# Reading a nanobody interface with Enhancer of rudimentary homolog

The surface that this nanobody covers is made of an exposed strand, the loop leading into it and several neighbouring helices. It belongs to the target, Enhancer of rudimentary homolog from flowering plants (Mesangiospermae).

Target sequence: MAGRHTIILMQPSQNRASRTFMDYNSINHALDGICGLYERKIRDINPMVPNITYDISDLYNFIDGLADISALVFDHSIQAFLPYDRQWIKQKLFQHLKKLSQR

Starting nanobody (VHH) sequence: QVQLVESGGGLVQPGGSLRLSCAASGFTLSDYYMTWVRQAPGKGPEWIADISPEGQSLRDDSTKGRFTISRDNAKNTLYLQMTSLKPEDTALYYCTAAKSRRGGSDDDPEYRGPGTQVTVSS

In silico complex, binder last:
């Protein structure tokens, strides 16, 4: 699958200085990257627990707790990045995580 | 060669428990994202949970609090502990292995077992 270069723009707290971005080769890599951010957070909070289970709702709560999050996704047909909001990211994450392996 | 074989299914009454196993051979299970999927008669496949190579597990909310995914790397085996079983949990349960959380490309092969039947009936 050809990647669609994806940039995640994030503001974790109300402090605008907390703004950062993460760059990915594709939408799917970006979605996995968001899961990885949450997984790192729960590992850092629970350093004595080697393996942690979380639900999709926990991931949604993490995303909803960010002051802001958005995505820029490169569209090959127009050769430009298109912006997408928090709700689009959550929808894509749900679709990605529910994607079945029957191919 | 490469093989995934599920076991532990059967007939159980509502409220009961089962532990499913998925034994891997021909590859190291902990290098892969391992997933449990189920398919009820007349329905499409339904993702239940996965576990990353690092051991972090993500599960679907529909079975929250009832199903737990785990693995034993020394035995190269994946598990699904099921409790408080309901008739709607009746399905063929199978495991998959992939190099990415939702792989399935030519450069990202996916392995799948034949499944084990779970029937929940009073």
């Amino acid at each position: 699958m050809a990647g669609r270069h994806t940039i995640i723009l994030m503001q974790p707290s109300q402090n605008r200085a907390s703004r950062t971005f993460m760059d990915y080769n594709s939408i799917n890599h970006a979605l996995d990257g968001i899961c990885g951010l949450y997984e790192r957070k729960i590992r850092d909070i629970n350093p004595m627990v080697p393996n942690i289970t979380y639900d999709i709702s926990d991931l949604y709560n993490f995303i909803d707790g960010l002051a802001d999050i958005s995505a820029l996704v490169f569209d090959h047909s127009i050769q430009a990045f298109l912006p997408y909001d928090r709700q689009w990211i959550k929808q894509k994450l749900f679709q990605h995580l529910k994607k079945l392996s029957q191919r | 060669q490469v093989q995934l074989v599920e076991s532990g299914g059967g007939l159980v009454q509502p409220g009961g428990s089962l532990r499913l196993s998925c034994a891997a051979s021909g590859f190291t299970l902990s290098d892969y994202y391992m997933t449990w999927v189920r398919q009820a008669p007349g329905k499409g496949p339904e993702w239940i949970a996965d576990i990353s190579p690092e051991g972090q597990s993500l599960r679907d909310d529909s079975t929250k609090g009832r199903f737990t995914i785990s693995r034993d790397n020394a035995k190269n085996t994946l598990y699904l502990q099921m409790t408080s079983l309901k008739p709607e949990d009746t399905a063929l349960y199978y495991c998959t292995a992939a190099k990415s959380r939702r792989g399935g490309s030519d450069d990202d092969p996916e392995y799948r077992g034949p499944g084990t039947q779970v029937t929940v009936s009073s």

All structures and outcomes here come from comparing computed models, not from measurement. Each trial is judged against the working design, the best variant so far. Numbering is sequential along each chain, and residues belong to the binder unless marked as the target's.

## CDR2 and the target strand

Problem 1. Is the R59D variant expected to bind the target worse than the starting design?

Solution. Yes, worse. In CDR2, R59 forms backbone hydrogen bonds with target Y54 and I56, rests against target T53 and makes a salt bridge with target D55. The variant cannot be placed reliably, but a reasonable inference is that aspartate turns that attraction into repulsion. R59 stays.

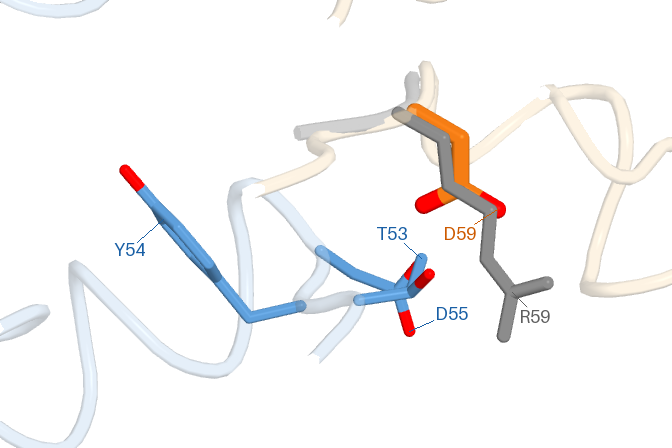
R59D laid onto the earlier pose beside target T53, Y54 and D55, with the old side chain gray, the new one orange and target residues blue. These views use one predicted model apiece and draw its polar contacts as dashes; the text follows the consensus of the predictions, so the two can differ.

Problem 2. Categorise the predicted effect of L58M: affinity-enhancing, affinity-reducing or affinity-neutral?

Solution. Affinity-neutral. L58 in CDR2 nestles among target Y54, D55, I56 and L97. Methionine keeps all of these except target D55, while framework W47 and D60 lose their packing against target K98. A flexible, nonpolar side chain of similar size seems an adequate stand-in, but the working design keeps leucine.

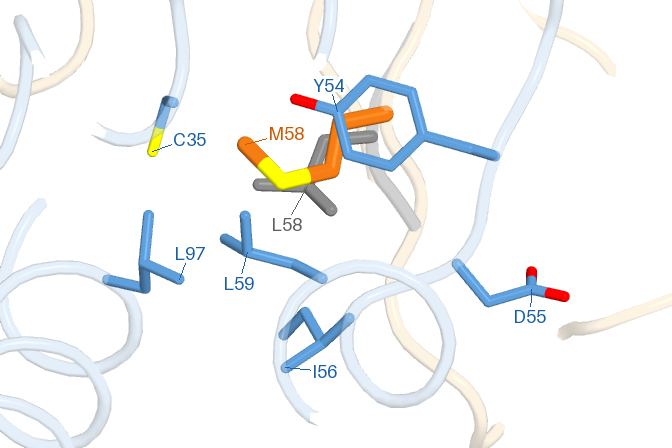
L58M among target C35, Y54, D55, I56, L59 and L97.

Problem 3. What is the expected binding outcome of G55A with S57R, relative to the working design?

Solution. Likely comparable. Alanine at 55, like glycine, only grazes target N51 and I52. Arginine at 57 preserves the backbone hydrogen bonds to target I52 and Y54 and adds a hydrogen bond to target T53. Elsewhere, P45 loses contact with target L100, and R102 its packing against target L97. Neither substitution is carried forward.

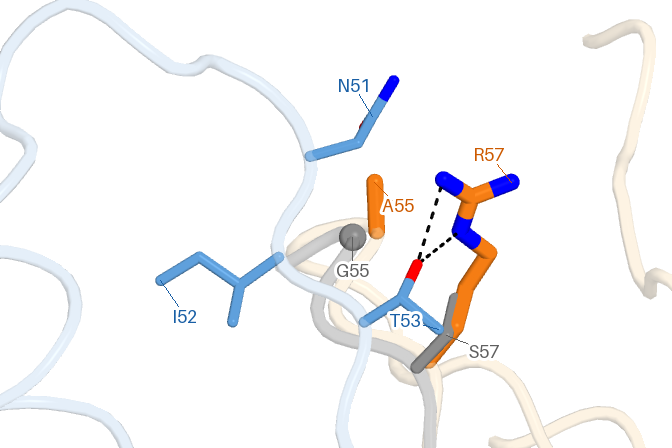
S57R and G55A beside target N51, I52 and T53.

Problem 4. Does L58T with T96S leave predicted binding intact?

Solution. No, it impairs it. The variant has no dependable modelled position, so its contacts are unknown. Threonine is shorter and more polar than leucine and may fill the space between target Y54, I56 and L97 poorly. T96 in CDR3 only brushes target S101, but the paired substitutions prevent assigning the loss to either.

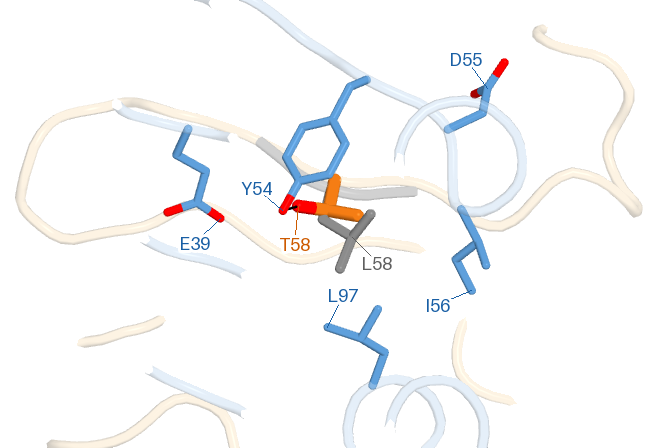
L58T with target E39, Y54, D55, I56 and L97.

## CDR3 and the target helices

Problem 5. Would the R102F variant be predicted to bind more weakly than the working design, or more strongly?

Solution. Much more strongly, most likely. R102 lies against target H96 and L97 and hydrogen-bonds to the latter's backbone. Phenylalanine keeps that packing and also reaches target N28, L31 and D32, while backbone hydrogen bonds form with target N28 and D32. The ring appears to suit a partly nonpolar site between helices better than a charged chain does.

Elsewhere, R101 gains a hydrogen bond to target Y54 and W47 meets target S101, although some framework packing against target K98 and L100 goes. R102F enters the working design.

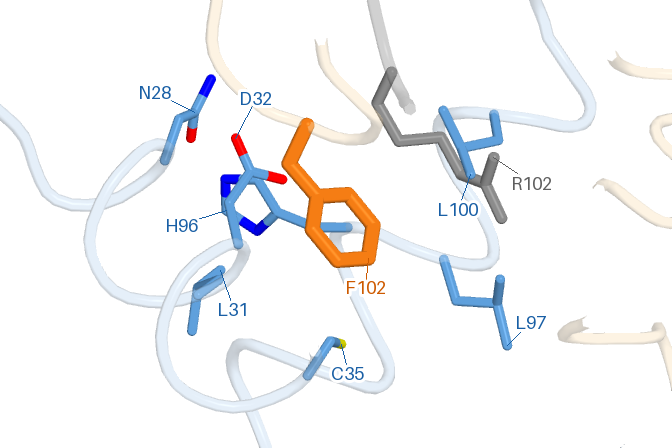
R102F among target N28, L31, D32, H96 and L97.

Problem 6. Is the variant with G55N and R101D expected to bind the target better or worse?

Solution. Far worse. G55 makes only glancing contact with target P50, N51 and I52, whereas R101 in CDR3 forms a salt bridge with target E39 and hydrogen bonds with target Y54 and R103. No trustworthy arrangement emerges for the variant. Charge reversal is a plausible cause, though this trial alone cannot separate the substitutions.

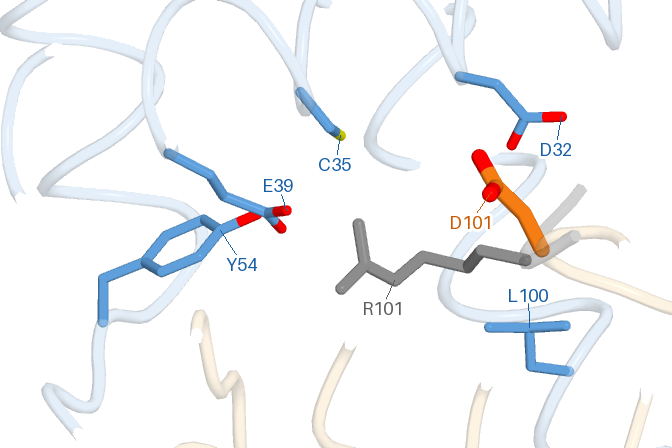
R101D laid onto the earlier pose, near target D32, E39 and Y54.

Problem 7. Is G103S predicted to be affinity-enhancing, affinity-reducing or affinity-neutral?

Solution. Affinity-neutral. G103 in CDR3 makes a backbone hydrogen bond to target D32. Serine retains it, bonds further to the same residue and touches target N28 and H29. There seems to be room for a small polar side chain, but the added contacts bring no clear advantage, and glycine stays.

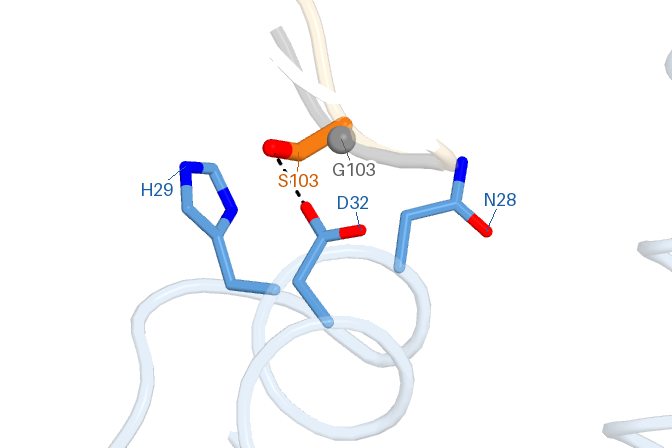
G103S beside target N28, H29 and D32.

Problem 8. What binding outcome is expected from R101D alone, relative to the working design?

Solution. Likely severely impaired. The substitution removes the arginine that pairs with target E39 and hydrogen-bonds to target Y54, and the binder's placement becomes uncertain. Aspartate would put a negative charge near target E39 and D32, where it is probably repelled. R101D is thus enough for a large predicted loss without G55N, whose own effect remains unknown.

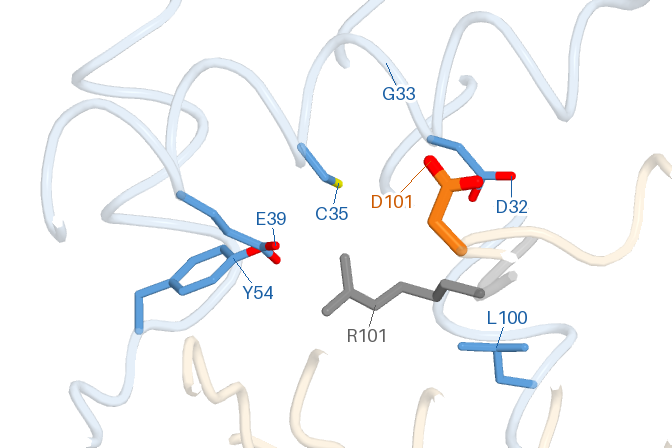
R101D laid onto the earlier pose, with target D32, G33, C35, E39, Y54 and L100.

Problem 9. Does G103N leave modelled binding intact?

Solution. No, it impairs it. Asparagine keeps glycine's backbone bond to target D32, touches target N28 and H29, and hydrogen-bonds to the histidine. R101 and F102 gain some packing, but R101 loses its hydrogen bond to target Y54. Since serine is tolerated, the larger amide may be nudging the loop into a less favourable shape.

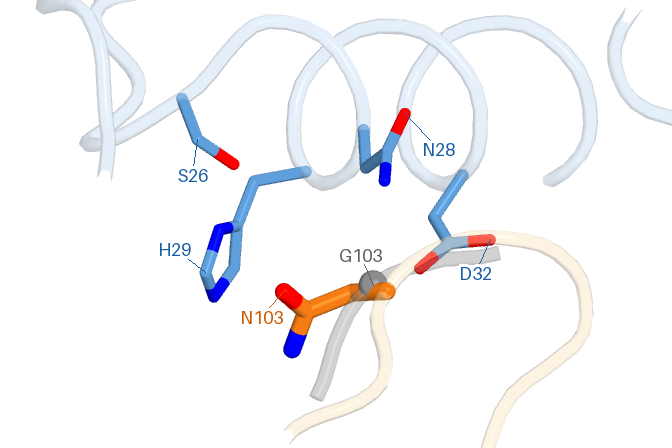
G103N beside target S26, N28, H29 and D32.

Problem 10. Would Y33W with G103E be predicted to weaken binding or strengthen it?

Solution. Weaken it greatly, most likely. Y33 in CDR1 has no consistent target contact, and tryptophan only skims target D32. Glutamate at 103 loses the backbone bond to target D32 and hardly reaches target N28, while W47 parts from target L100. A long acidic side chain probably sits badly near that aspartate, although Y33W may share responsibility.

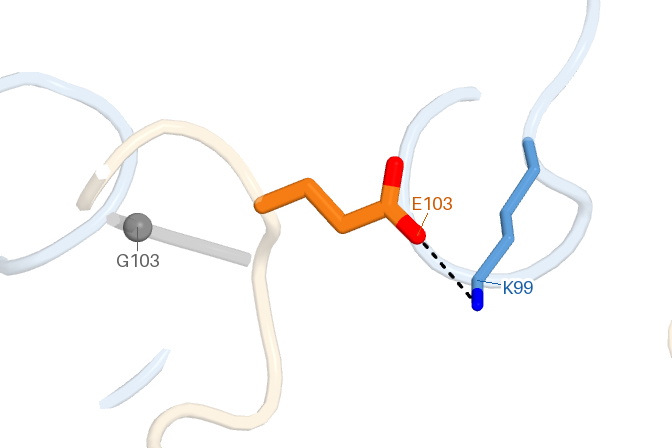
G103E with target K99, the old binder laid onto the new pose.

## The strand and its surroundings

Problem 11. Is the variant with R59Y and S100R going to bind the target better, according to the prediction?

Solution. No, far worse. Tyrosine at 59 still touches target T53 and pairs with the strand backbone. Arginine at 100 in CDR3 hydrogen-bonds to target H29, where serine only grazed target D32. However, the binder shifts, separating W47 from target L100 and S101 and breaking the bond between G103 and target D32. That displacement may explain the loss, and either substitution could cause it.

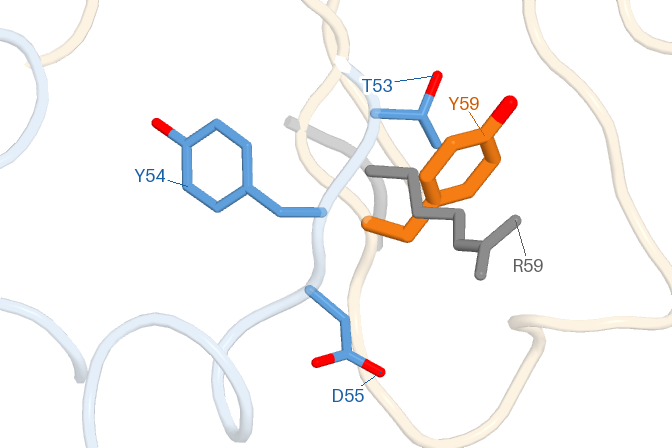
R59Y beside target T53, Y54 and D55.

Problem 12. Categorise the predicted effect of G55L with Q56I: affinity-enhancing, affinity-reducing or affinity-neutral?

Solution. Affinity-enhancing. Where glycine made only fleeting contact, L55 leans on target N51 and forms a backbone hydrogen bond with target I52. The binder's new I56 keeps glutamine's contacts with target E39 and R43 and adds target Y54. Next door, E54 gains a backbone hydrogen bond to target R43.

These nonpolar side chains plausibly cover the aromatic ring and the carbon-rich parts of polar target residues while the strand pairing extends. Their separate contributions are unknown, and both join R102F in the working design.

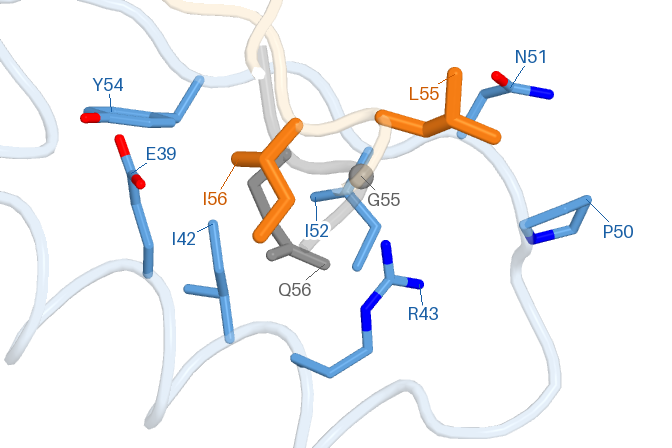
Q56I and G55L among target E39, R43, N51, I52 and Y54.

Problem 13. What is the expected binding outcome of R59G relative to the working design?

Solution. Likely impaired. Glycine keeps the backbone pairing with target Y54 but loses that with target I56, along with the contact with target T53 and the salt bridge to target D55. Nearby, D60 and D61 lose contacts with target I56 and S57. As no negative charge is introduced, the result suggests that the arginine itself contributes.

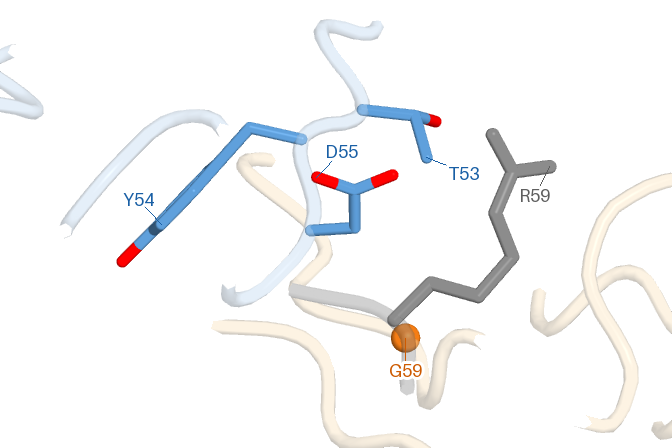
R59G beside target T53, Y54 and D55.

Problem 14. Does S57D leave predicted binding intact?

Solution. No, it impairs it. Aspartate retains serine's backbone pairing with target I52 and Y54 and even adds hydrogen bonds to target N51 and T53. Yet despite some packing gained elsewhere, binder I56 loses target R43, L58 loses target L97 and W47 loses target L100. The new polar bonds may not repay that lost packing.

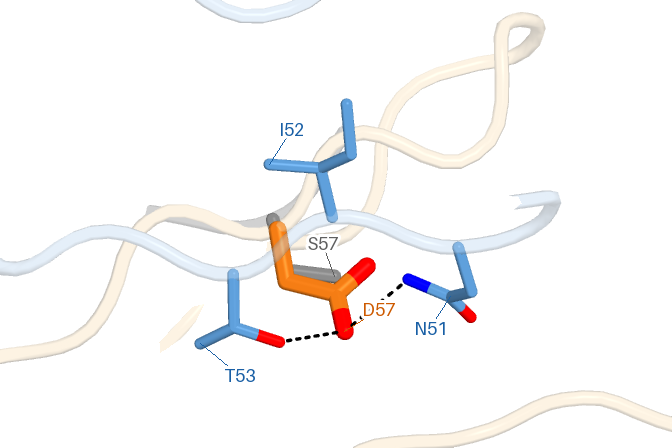
S57D beside target N51, I52 and T53.

## Across the CDR loops

Problem 15. Would the variant with T35D and E54Y be expected to bind more weakly than the working design, or more strongly?

Solution. Much more weakly, most likely. T35 in CDR1 lies just within reach of target R103, and E54 in CDR2 makes a backbone hydrogen bond to target R43. The variant yields no reliable model of the complex, and those earlier contacts explain neither the size of the loss nor which substitution causes it.

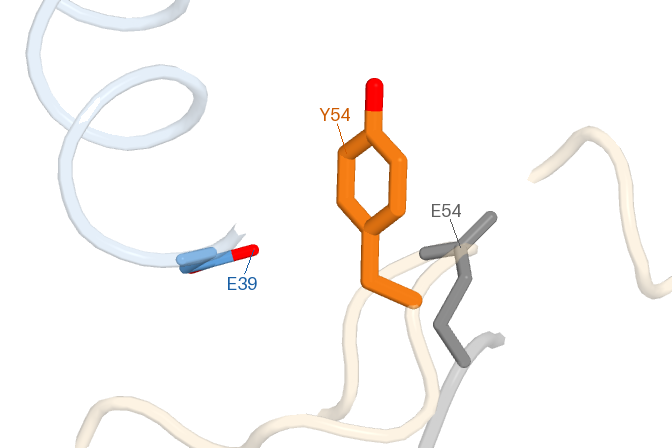
E54Y with target E39.

Problem 16. Is the L58Y variant expected to bind the target worse, better or about equally?

Solution. Far worse. Tyrosine touches the same target residues as leucine: Y54, D55, I56 and L97. Around it, however, R59 loses its backbone pairing with target I56, binder I56 leaves target R43, and P45 loses its backbone bond to target S101. The rigid ring is probably too bulky for a site that accepts leucine or methionine.

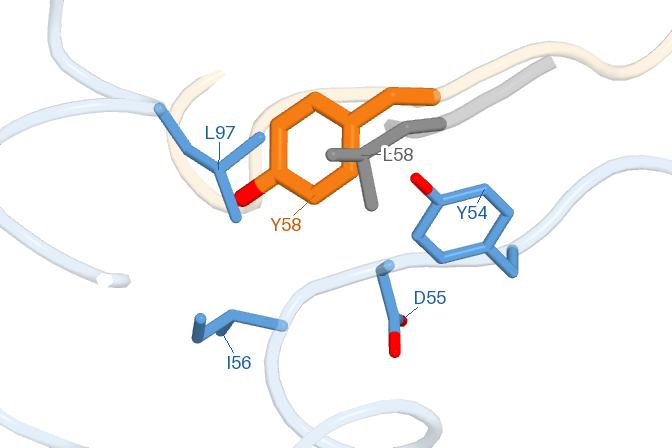
L58Y among target Y54, D55, I56 and L97.

Problem 17. Is S100G predicted to be affinity-enhancing, affinity-reducing or affinity-neutral?

Solution. Affinity-reducing. Serine and glycine alike make only marginal contact with target D32, so direct contacts explain little. R101 and F102 gain some interactions, but R101 loses its backbone bond to target R103, and V37 and P45 lose contacts with target S101. Glycine may loosen CDR3 and alter how the binder sits.

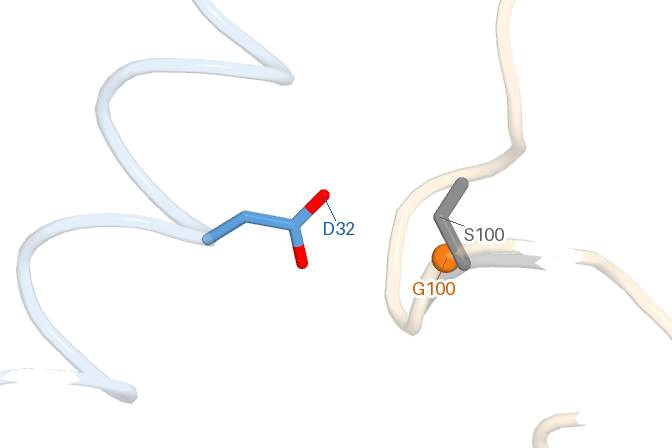
S100G beside target D32.

Problem 18. What binding outcome is expected from L58D, relative to the working design?

Solution. Likely severely impaired. With aspartate, the binder finds no convincing position on the target. Leucine's neighbours include the hydrophobic target residues Y54, I56 and L97 and the acidic target D55. Burying a short, negatively charged side chain there would presumably be costly, so L58 stays.

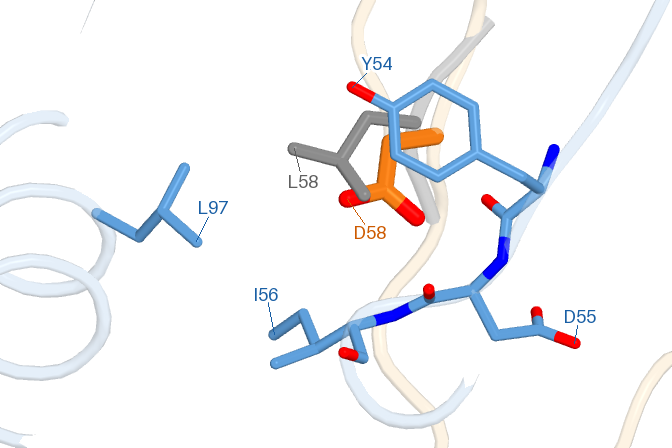
L58D laid onto the earlier pose, among target Y54, D55, I56 and L97.

## The whole interface

The best design of the series is the working design from trial 12, carrying G55L, Q56I and R102F. It is predicted to bind far better than the start, and its interface is modelled with confidence.

Final sequence: QVQLVESGGGLVQPGGSLRLSCAASGFTLSDYYMTWVRQAPGKGPEWIADISPELISLRDDSTKGRFTISRDNAKNTLYLQMTSLKPEDTALYYCTAAKSRFGGSDDDPEYRGPGTQVTVSS

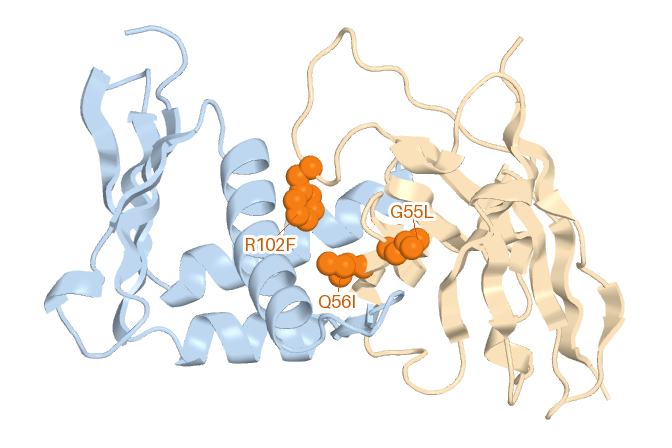
The final complex, with the target pale blue, the binder pale orange and side chains that differ from the start as orange spheres.

The predictions favor a binder whose CDR2 pairs backbone to backbone with target I52, Y54 and I56. Position 58 does best with a medium-sized nonpolar side chain, leucine or methionine, and position 59 with an arginine facing target D55. Leucine at 55 and isoleucine at 56 are favored as a pair. In CDR3, the models prefer arginine at 101 opposite target E39, phenylalanine at 102 between the helices bearing target L31 and L97, serine at 100, and glycine or serine at 103. Framework residues complete the modelled interface, with W47 against target L97 and L100 and salt bridges from D60 to target K98 and from K64 to target D55, though no trial varies them.

The predictions argue against aspartate at 57, 58, 59 or 101, a bulky ring at 58, side chains larger than serine at 103, and glycine at 59 or 100. They also give little reward to extra hydrogen bonds when the surrounding contacts are disturbed to make them.